Biochemist: The target is an NlpC/P60 domain-containing protein from Pseudomonadota: MRRSLTLLCWLGIATLATGCGHKPVGGADGGEAAYRAAENAVRMVGAPYRYGGSTPNGFDCSGLVYYSYSRAGVRLPRSTDGLRRSTLPIAQSSLRRGDLVFFNQQGKRGSHVGIYLGNDEFVHAPSSGKTVHISTFGDRYWQRHFAGARRVESD

The starting minibinder is: QMEFITFEEFMKMSREEQKRYVMEMWGYDEEDAENFLKLLEENPEKAKKIFDTRQEGLREYRENQ

The two are predicted to dock like this:
């Protein structure tokens, strides 16, 4: 089943009003880094998979997460296990763009990781011979293998 | 800006043009672009494989938007 990814081109919505309530300066929530990490990961679509890789010349699954958050100013553990241990568990119904989604692969629990994009989509470096790409929870394979979601706390 | 080009066309570009291409087309930052260009000098066969893979994957992605 094919899903259209729509959305808002960066179309200058003419702006609305100035000044609808002020957000305190300097009080960024953690969502900004997570949003940027998701953008960084989407930019890597098409990069080759490489075991142990964490650069655009080749990524493995946790290497893509590591790279994407690093370019957003957040240092994370490099391994999939480290990512799981250093993040907060999130119910699947509470997923937001930038959250980490884990999957069971080859009988090993939580051995694969990607970055959630919203709209039931996630970006990941899936396996040797493939490239970084976007997959969907609408796919039965990924539904069946889902092993939990986690949120990166920054700052 | 860029159109999809072949590896042979990429190799005809100056180093500055190559750097700009991978930064604009592939979203590389300056460090990652320089690392790719270094790989291109040190191992052209591996760099070609990466280049062709990136072009194919990115083309498929754009065609499905």
């Amino acid at each position: 089943m094919r899903r259209s990814l729509t959305l808002l081109c960066w179309l200058g919505i003419a702006t609305l009003a100035t000044g609808c309530g002020h957000k305190p300066v300097g009080g960024a929530d953690g969502g900004e880094a997570a949003y940027r990490a998701a953008e960084n990961a989407v930019r890597m679509v098409g990069a080759p998979y490489r075991y142990g890789g964490s650069t655009p010349n080749g990524f493995d699954c946790s290497g893509l997460v590591y790279y994407s958050y690093s370019r957003a100013g957040v240092r994370l553990p490099r391994s999939t296990d480290g990512l799981r241990r250093s993040t907060l568990p999130i119910a699947q119904s509470s997923l937001r763009r930038g959250d980490l989604v884990f999957f069971n692969q080859q009988g090993k629990r939580g051995s694969h990781v990607g970055i959630y994009l919203g709209n039931d989509e996630f970006v990941h470096a899936p396996s040797s011979g493939k490239t970084v790409h976007i997959s969907t929870f609408g796919d039965r394979y990924w539904q069946r293998h889902f092993a939990g979601a986690r949120r990166v706390e920054s700052d | 800006q860029m159109e999809f080009i072949t590896f042979e066309e990429f190799m005809k570009m100056s180093r500055e043009e190559q750097k700009r291409y991978v930064m604009e087309m592939w979203g590389y930052d300056e460090e990652d672009a320089e690392n790719f260009l270094k790989l291109l000098e040190e191992n052209p066969e591996k760099a070609k494989k990466i280049f062709d893979t990136r072009q194919e994957g990115l083309r498929e992605y754009r065609e499905n938007q």

Structural biologist: All structures and binding effects here are predicted from modelled interfaces, not measured.

Biochemist: What's the binding outcome of Thr53Ser in the binder?

Structural biologist: A predicted improvement, making it the current lead. The starting design has no reliable placement, whereas this variant docks with Ser53, in helix 4, hydrogen-bonding to the backbone of target Gly46. Dropping the methyl may help the hydroxyl approach.

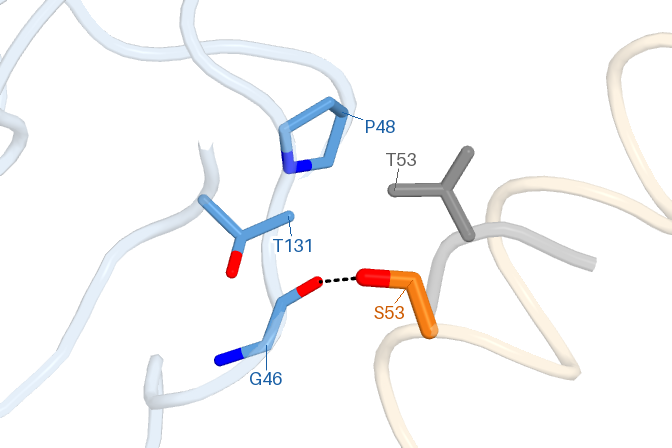
Thr53Ser, with the old side chain gray, the new one orange, and target Gly46, Pro48 and Thr131 blue. Only one of the repeated predictions is pictured each time, with dashes for its possible hydrogen bonds; the text follows the consensus of the predictions, so the two can differ.

Biochemist: If the current lead acquires Ile50Ser, which way does binding move?

Structural biologist: Sharply downward, in the prediction. Ile50, also in helix 4, rests against target Pro48, and the variant has no convincing binding mode. Serine is probably too small and polar to cover that ring.

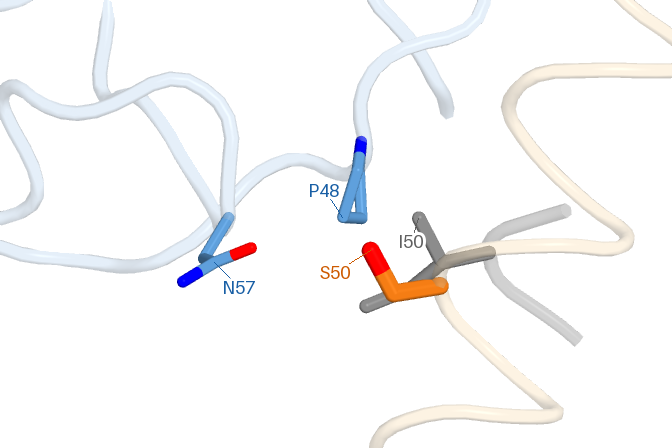
Ile50Ser with target Pro48 and Asn57.

Biochemist: Does Asp32Asn + Phe36Ala + Leu58Asn reduce affinity?

Structural biologist: Yes, predicted affinity decreases. Asp32, in helix 3, lies against target Pro56 and hydrogen-bonds to target Tyr67, while Phe36 and Leu58 only graze the surface. Docking becomes uncertain, though no single mutation can be blamed.

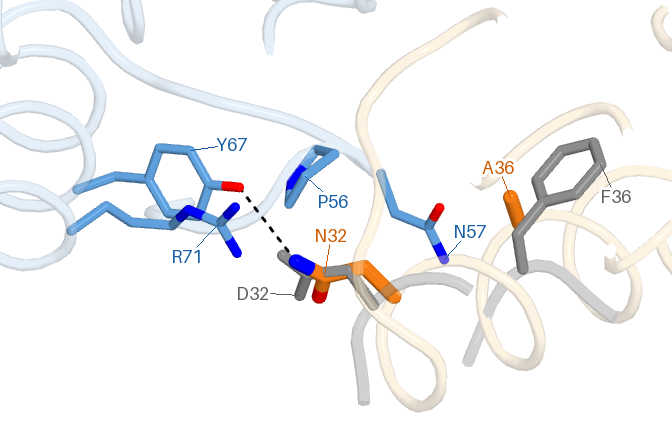
Asp32Asn + Phe36Ala with target Pro56, Asn57, Tyr67 and Arg71.

Biochemist: What comes of Asp32Asn + Arg54Met + Tyr61Leu?

Structural biologist: A large predicted reduction, with no dependable placement. In helix 4, Arg54 hydrogen-bonds to the backbone of target Arg43 and Val45, and Tyr61 covers target Val42 and Ile134. Methionine's side chain cannot donate those bonds, which may compound the other changes.

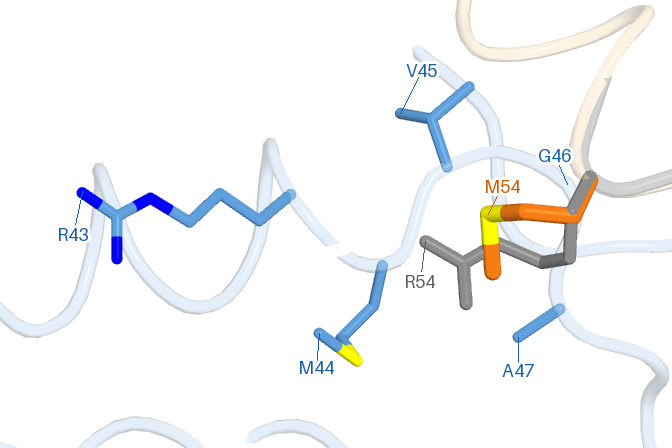
Arg54Met, overlaid on the earlier pose, with target Arg43 through Ala47.

Biochemist: Where would Tyr61Phe alone take binding?

Structural biologist: Downward, as modelled. Phenylalanine still meets target Val42 and Ile134, and binder Asp29 even gains a salt bridge to target Arg71. The contacts don't explain the hydroxyl's advantage.

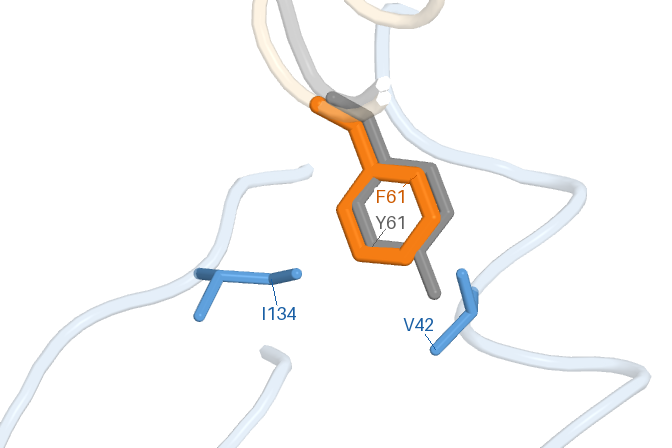
Tyr61Phe with target Val42 and Ile134.

Biochemist: Does Trp26Arg + Asp29Phe + Leu39Glu weaken binding?

Structural biologist: Yes, predicted binding falls steeply. The original residues lightly touch target Arg43 and Met44, Arg71, and Asn57, respectively, and the variant has no clear docking. Adding positive charge and removing an acid near target arginines could both hurt.

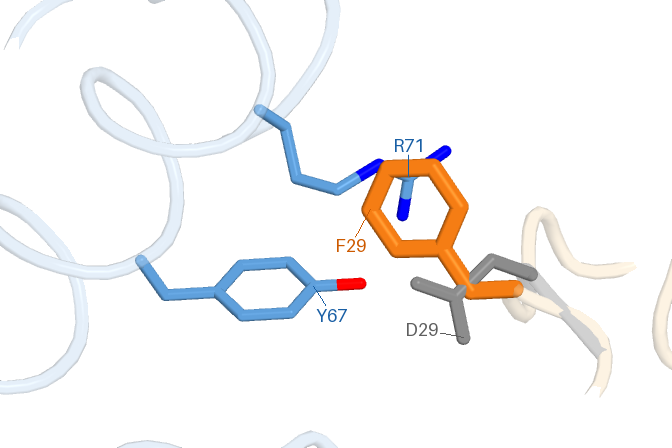
Asp29Phe, overlaid on the earlier pose, with target Tyr67 and Arg71.

Biochemist: What's the outcome of Trp26Arg + Arg54His?

Structural biologist: A predicted reduction. Position 26, in helix 2, stays marginal. His54 keeps the hydrogen bonds and adds a backbone one to target Gly46, but loses contact with target Ala47. Such similar contacts leave the cause unclear.

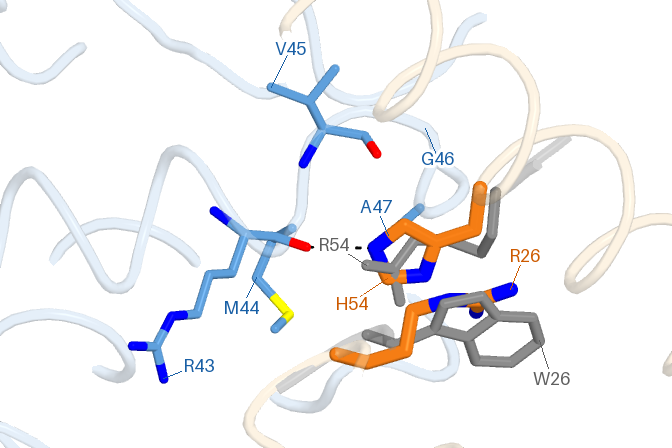
Trp26Arg + Arg54His with target Arg43 through Ala47.

Biochemist: Suppose the current lead takes Asp32Met. Which way does binding go?

Structural biologist: Far down, by prediction, and the placement becomes unreliable. Methionine cannot reproduce aspartate's hydrogen bond to target Tyr67, suggesting that this spot prefers a short, polar acceptor.

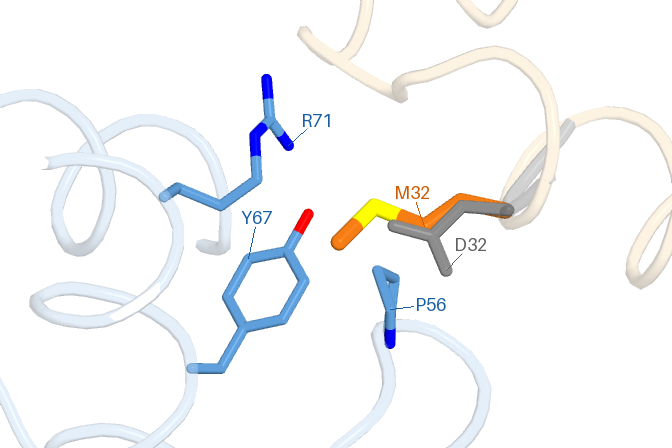
Asp32Met, overlaid on the earlier pose, with target Pro56, Tyr67 and Arg71.

Biochemist: Does Tyr28Ser + Ile50Val + Ser53Gln lower affinity?

Structural biologist: Yes, computed affinity drops greatly, with no settled binding mode. The binder's loop residue Tyr28 loses the ring that lies on target Met44 and Pro56, position 50 shrinks beside target Pro48, and glutamine may be too long beside target Gly46.

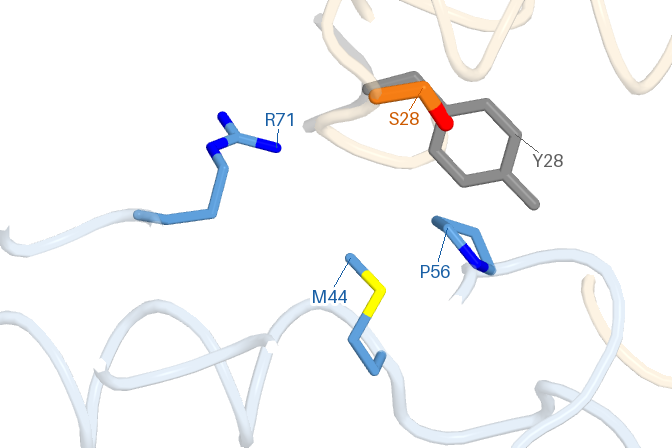
Tyr28Ser with target Met44, Pro56 and Arg71.

Biochemist: What does Tyr28Phe + Gly57Leu + Leu58Ile do?

Structural biologist: It greatly reduces predicted binding and leaves docking uncertain. The ring at 28 survives, but binder Gly57 sits close to target Val45 and Gly46, where leucine might not fit. That effect isn't isolated.

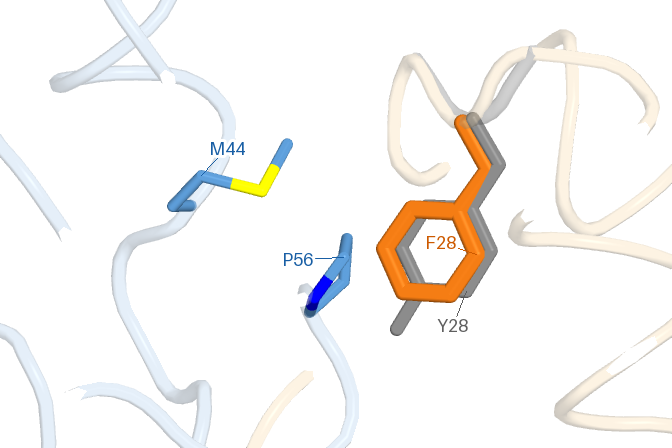
Tyr28Phe, overlaid on the earlier pose, with target Met44 and Pro56.

Biochemist: Which direction would binding move with Lys46Glu?

Structural biologist: Strongly upward, in the prediction, so it joins Thr53Ser in the current lead. Lys46, in helix 4, has no stable partner, whereas glutamate forms a salt bridge with target Arg50, plausibly turning repulsion into attraction. Binder Asp32 also gains a bridge to target Arg71.

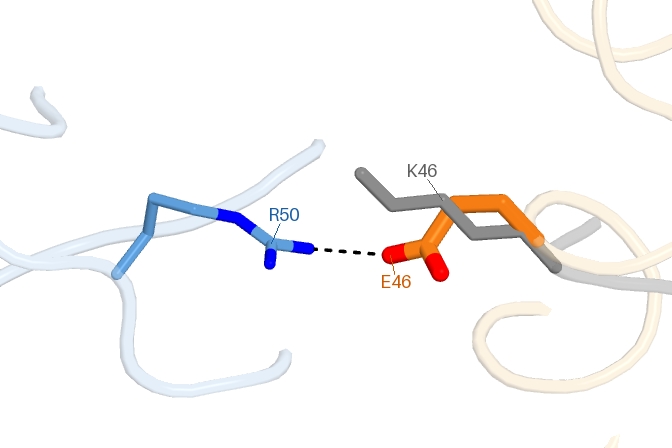
Lys46Glu with target Arg50.

Biochemist: Does Asp32His reduce affinity?

Structural biologist: Yes, predicted affinity plunges, and no trustworthy placement remains. Asp32 now engages target Pro56, Tyr67 and Arg71. A bulkier, mostly neutral histidine probably cannot supply that combination of fit, hydrogen bonding and charge.

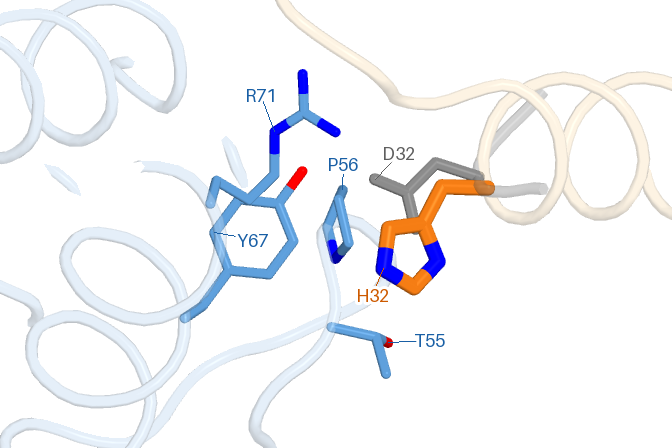
Asp32His with target Thr55, Pro56, Tyr67 and Arg71.

Biochemist: What's the result of Trp26Ile + Arg54Met + Tyr61Ala?

Structural biologist: A large computed loss. Ile26 remains peripheral. Met54 preserves packing against target Met44, Gly46 and Ala47 but lacks arginine's hydrogen bonds, and Ala61 no longer reaches target Val42 and Ile134. Both losses probably matter.

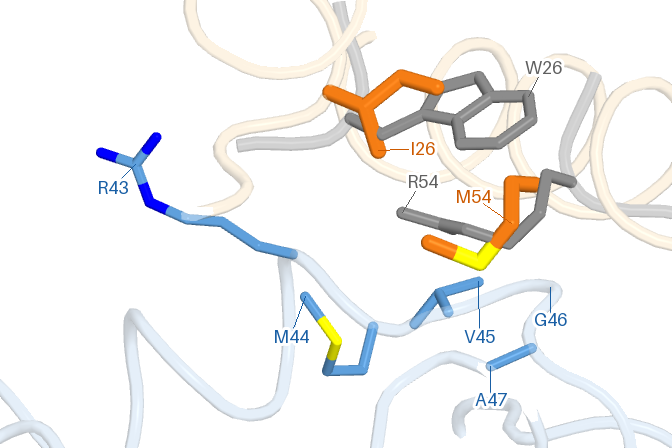
Trp26Ile + Arg54Met with target Arg43 through Ala47.

Biochemist: If the current lead acquires Gly27Asp + Ser53His + Leu58Tyr, where does binding go?

Structural biologist: Steeply downward, as modelled. Asp27 bridges to target Arg71, and Tyr58 hydrogen-bonds to target Arg43. However, His53 trades the bond to target Gly46 for contact with target Thr131, and binder Asp29 and Asp32 lose interactions with target Arg71. The new contacts may come at the expense of better ones.

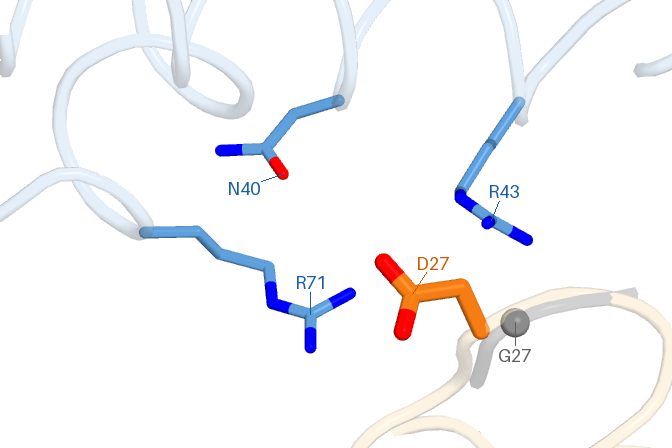
Gly27Asp with target Asn40, Arg43 and Arg71.

Biochemist: Does Ile50Val + Glu56Arg cost affinity?

Structural biologist: No, predicted affinity increases, and both enter the current lead. Val50 retains contact with target Pro48 and Asn57, while binder position 56 has no lasting partner before or after. Binder Leu39 settles against target Asn57, but binder Gly27 and Asp29 lose contacts with target Arg71. These changes don't clearly explain the gain.

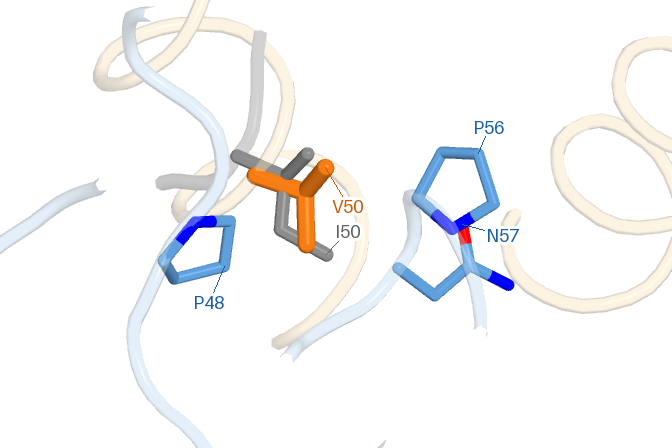
Ile50Val with target Pro48, Pro56 and Asn57.

Biochemist: What's the binding outcome of Met25Phe + Trp26Gln + Glu60Arg?

Structural biologist: A predicted improvement, so all three carry forward. Positions 25 and 60 still make no steady contact, and Gln26 only brushes target Arg43. Binder Arg54 gains a hydrogen bond to the backbone of target Met44, so the benefit may be indirect.

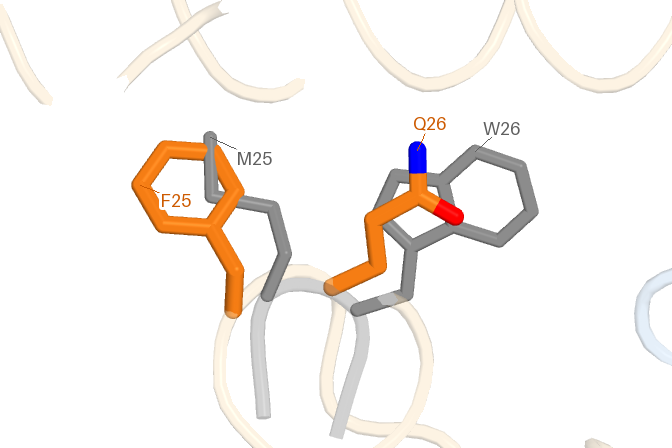
Met25Phe + Trp26Gln, with no target residue near enough to draw.

Biochemist: Which way would Gln26Phe + Asn35Glu + Glu46Lys move binding?

Structural biologist: Far downward, by prediction. Phe26 stays marginal and Glu35 gains a hydrogen bond to target Thr55, but Lys46 puts a like charge beside target Arg50, undoing the salt bridge. That is the likeliest cause, although binder Glu31 also loses a bridge to target Arg71, and binder Arg54 its bond to target Met44.

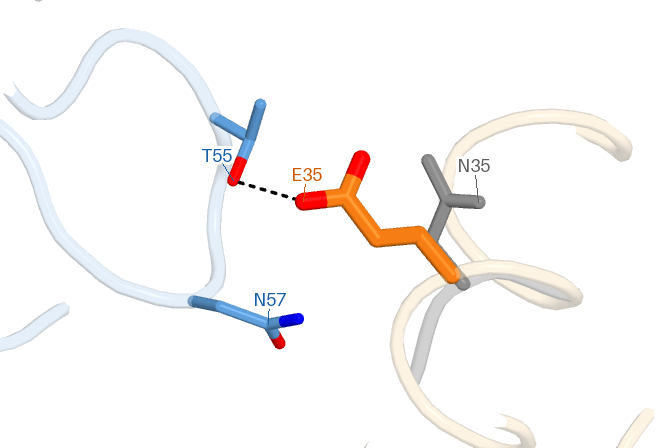
Asn35Glu with target Thr55 and Asn57.

Biochemist: Does Asp29Ser + Glu46Pro + Leu58Phe weaken binding?

Structural biologist: Yes, expected binding drops sharply, with no convincing docking. The acids pairing with target Arg71 and Arg50 from positions 29 and 46 both disappear. Proline might also disturb helix 4, and phenylalanine might crowd target Arg43 and Val45.

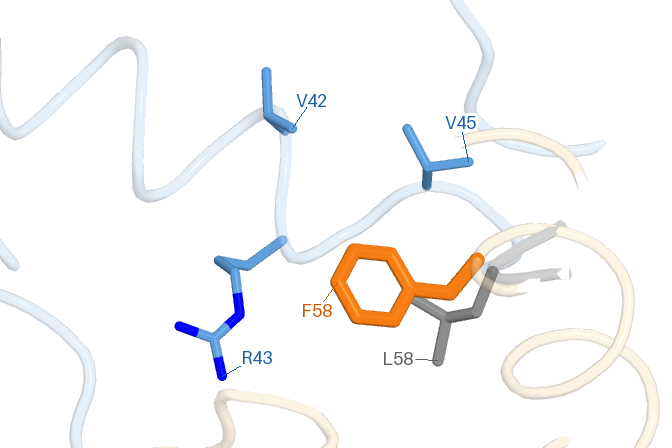
Leu58Phe with target Val42, Arg43 and Val45.

Biochemist: What comes of Arg54His + Leu58Val?

Structural biologist: A large predicted reduction. His54 finds the backbone of target Pro56 but gives up hydrogen bonds to target Arg43, Met44 and Val45, probably a poor trade. Val58 only skims target Val45, and binder Leu39 loses its packing against target Asn57.

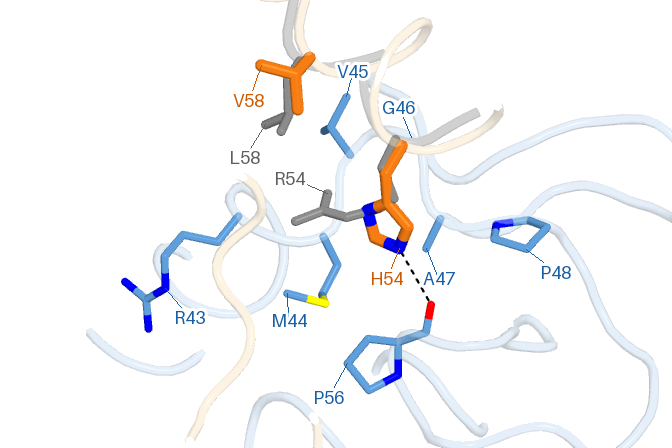
Arg54His + Leu58Val with target Arg43 through Pro48, and Pro56.

Biochemist: Which design is best overall?

Structural biologist: The one carrying Met25Phe + Trp26Gln + Lys46Glu + Ile50Val + Thr53Ser + Glu56Arg + Glu60Arg. It has a confidently modelled interface and far better predicted binding than the start: QMEFITFEEFMKMSREEQKRYVMEFQGYDEEDAENFLKLLEENPEEAKKVFDSRQRGLRRYRENQ

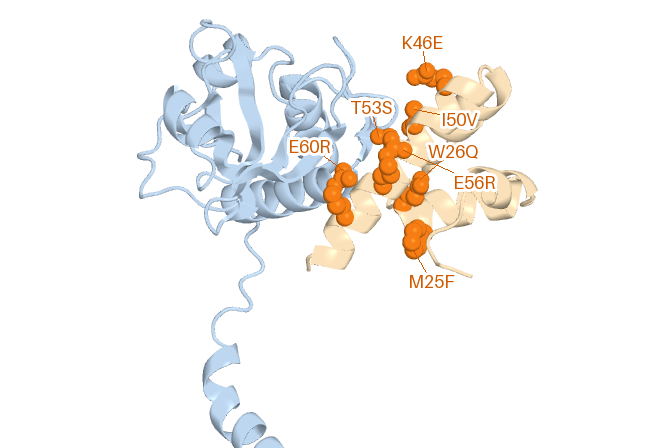
The final complex, with the target pale blue, the binder pale orange and the mutated side chains as orange spheres.

Biochemist: So what does this target want from a binder?

Structural biologist: The predictions favor a helix that hydrogen-bonds to the target's backbone from Arg43 to Gly46, using a small serine at binder position 53 and arginine, with its reach and multiple donors, at 54. On either side, they favor a branched hydrophobic residue at 50 against target Pro48, and tyrosine at 61 over target Val42, Val45 and Ile134. Binder Tyr28 and Leu39 extend the packing to target Pro56 and Asn57.

They also favor acids facing two target arginines: binder Glu46 for Arg50, and binder Asp29, Glu31 and Asp32 for Arg71, with Asp32 also bonding to target Tyr67.

Single mutations argue against methionine or histidine at binder position 32, lysine at 46, serine at 50, threonine at 53 and phenylalanine at 61. Replacing Arg54 or adding bulk at 53, 57 or 58 also looks unfavorable, though that rests mainly on combined mutations.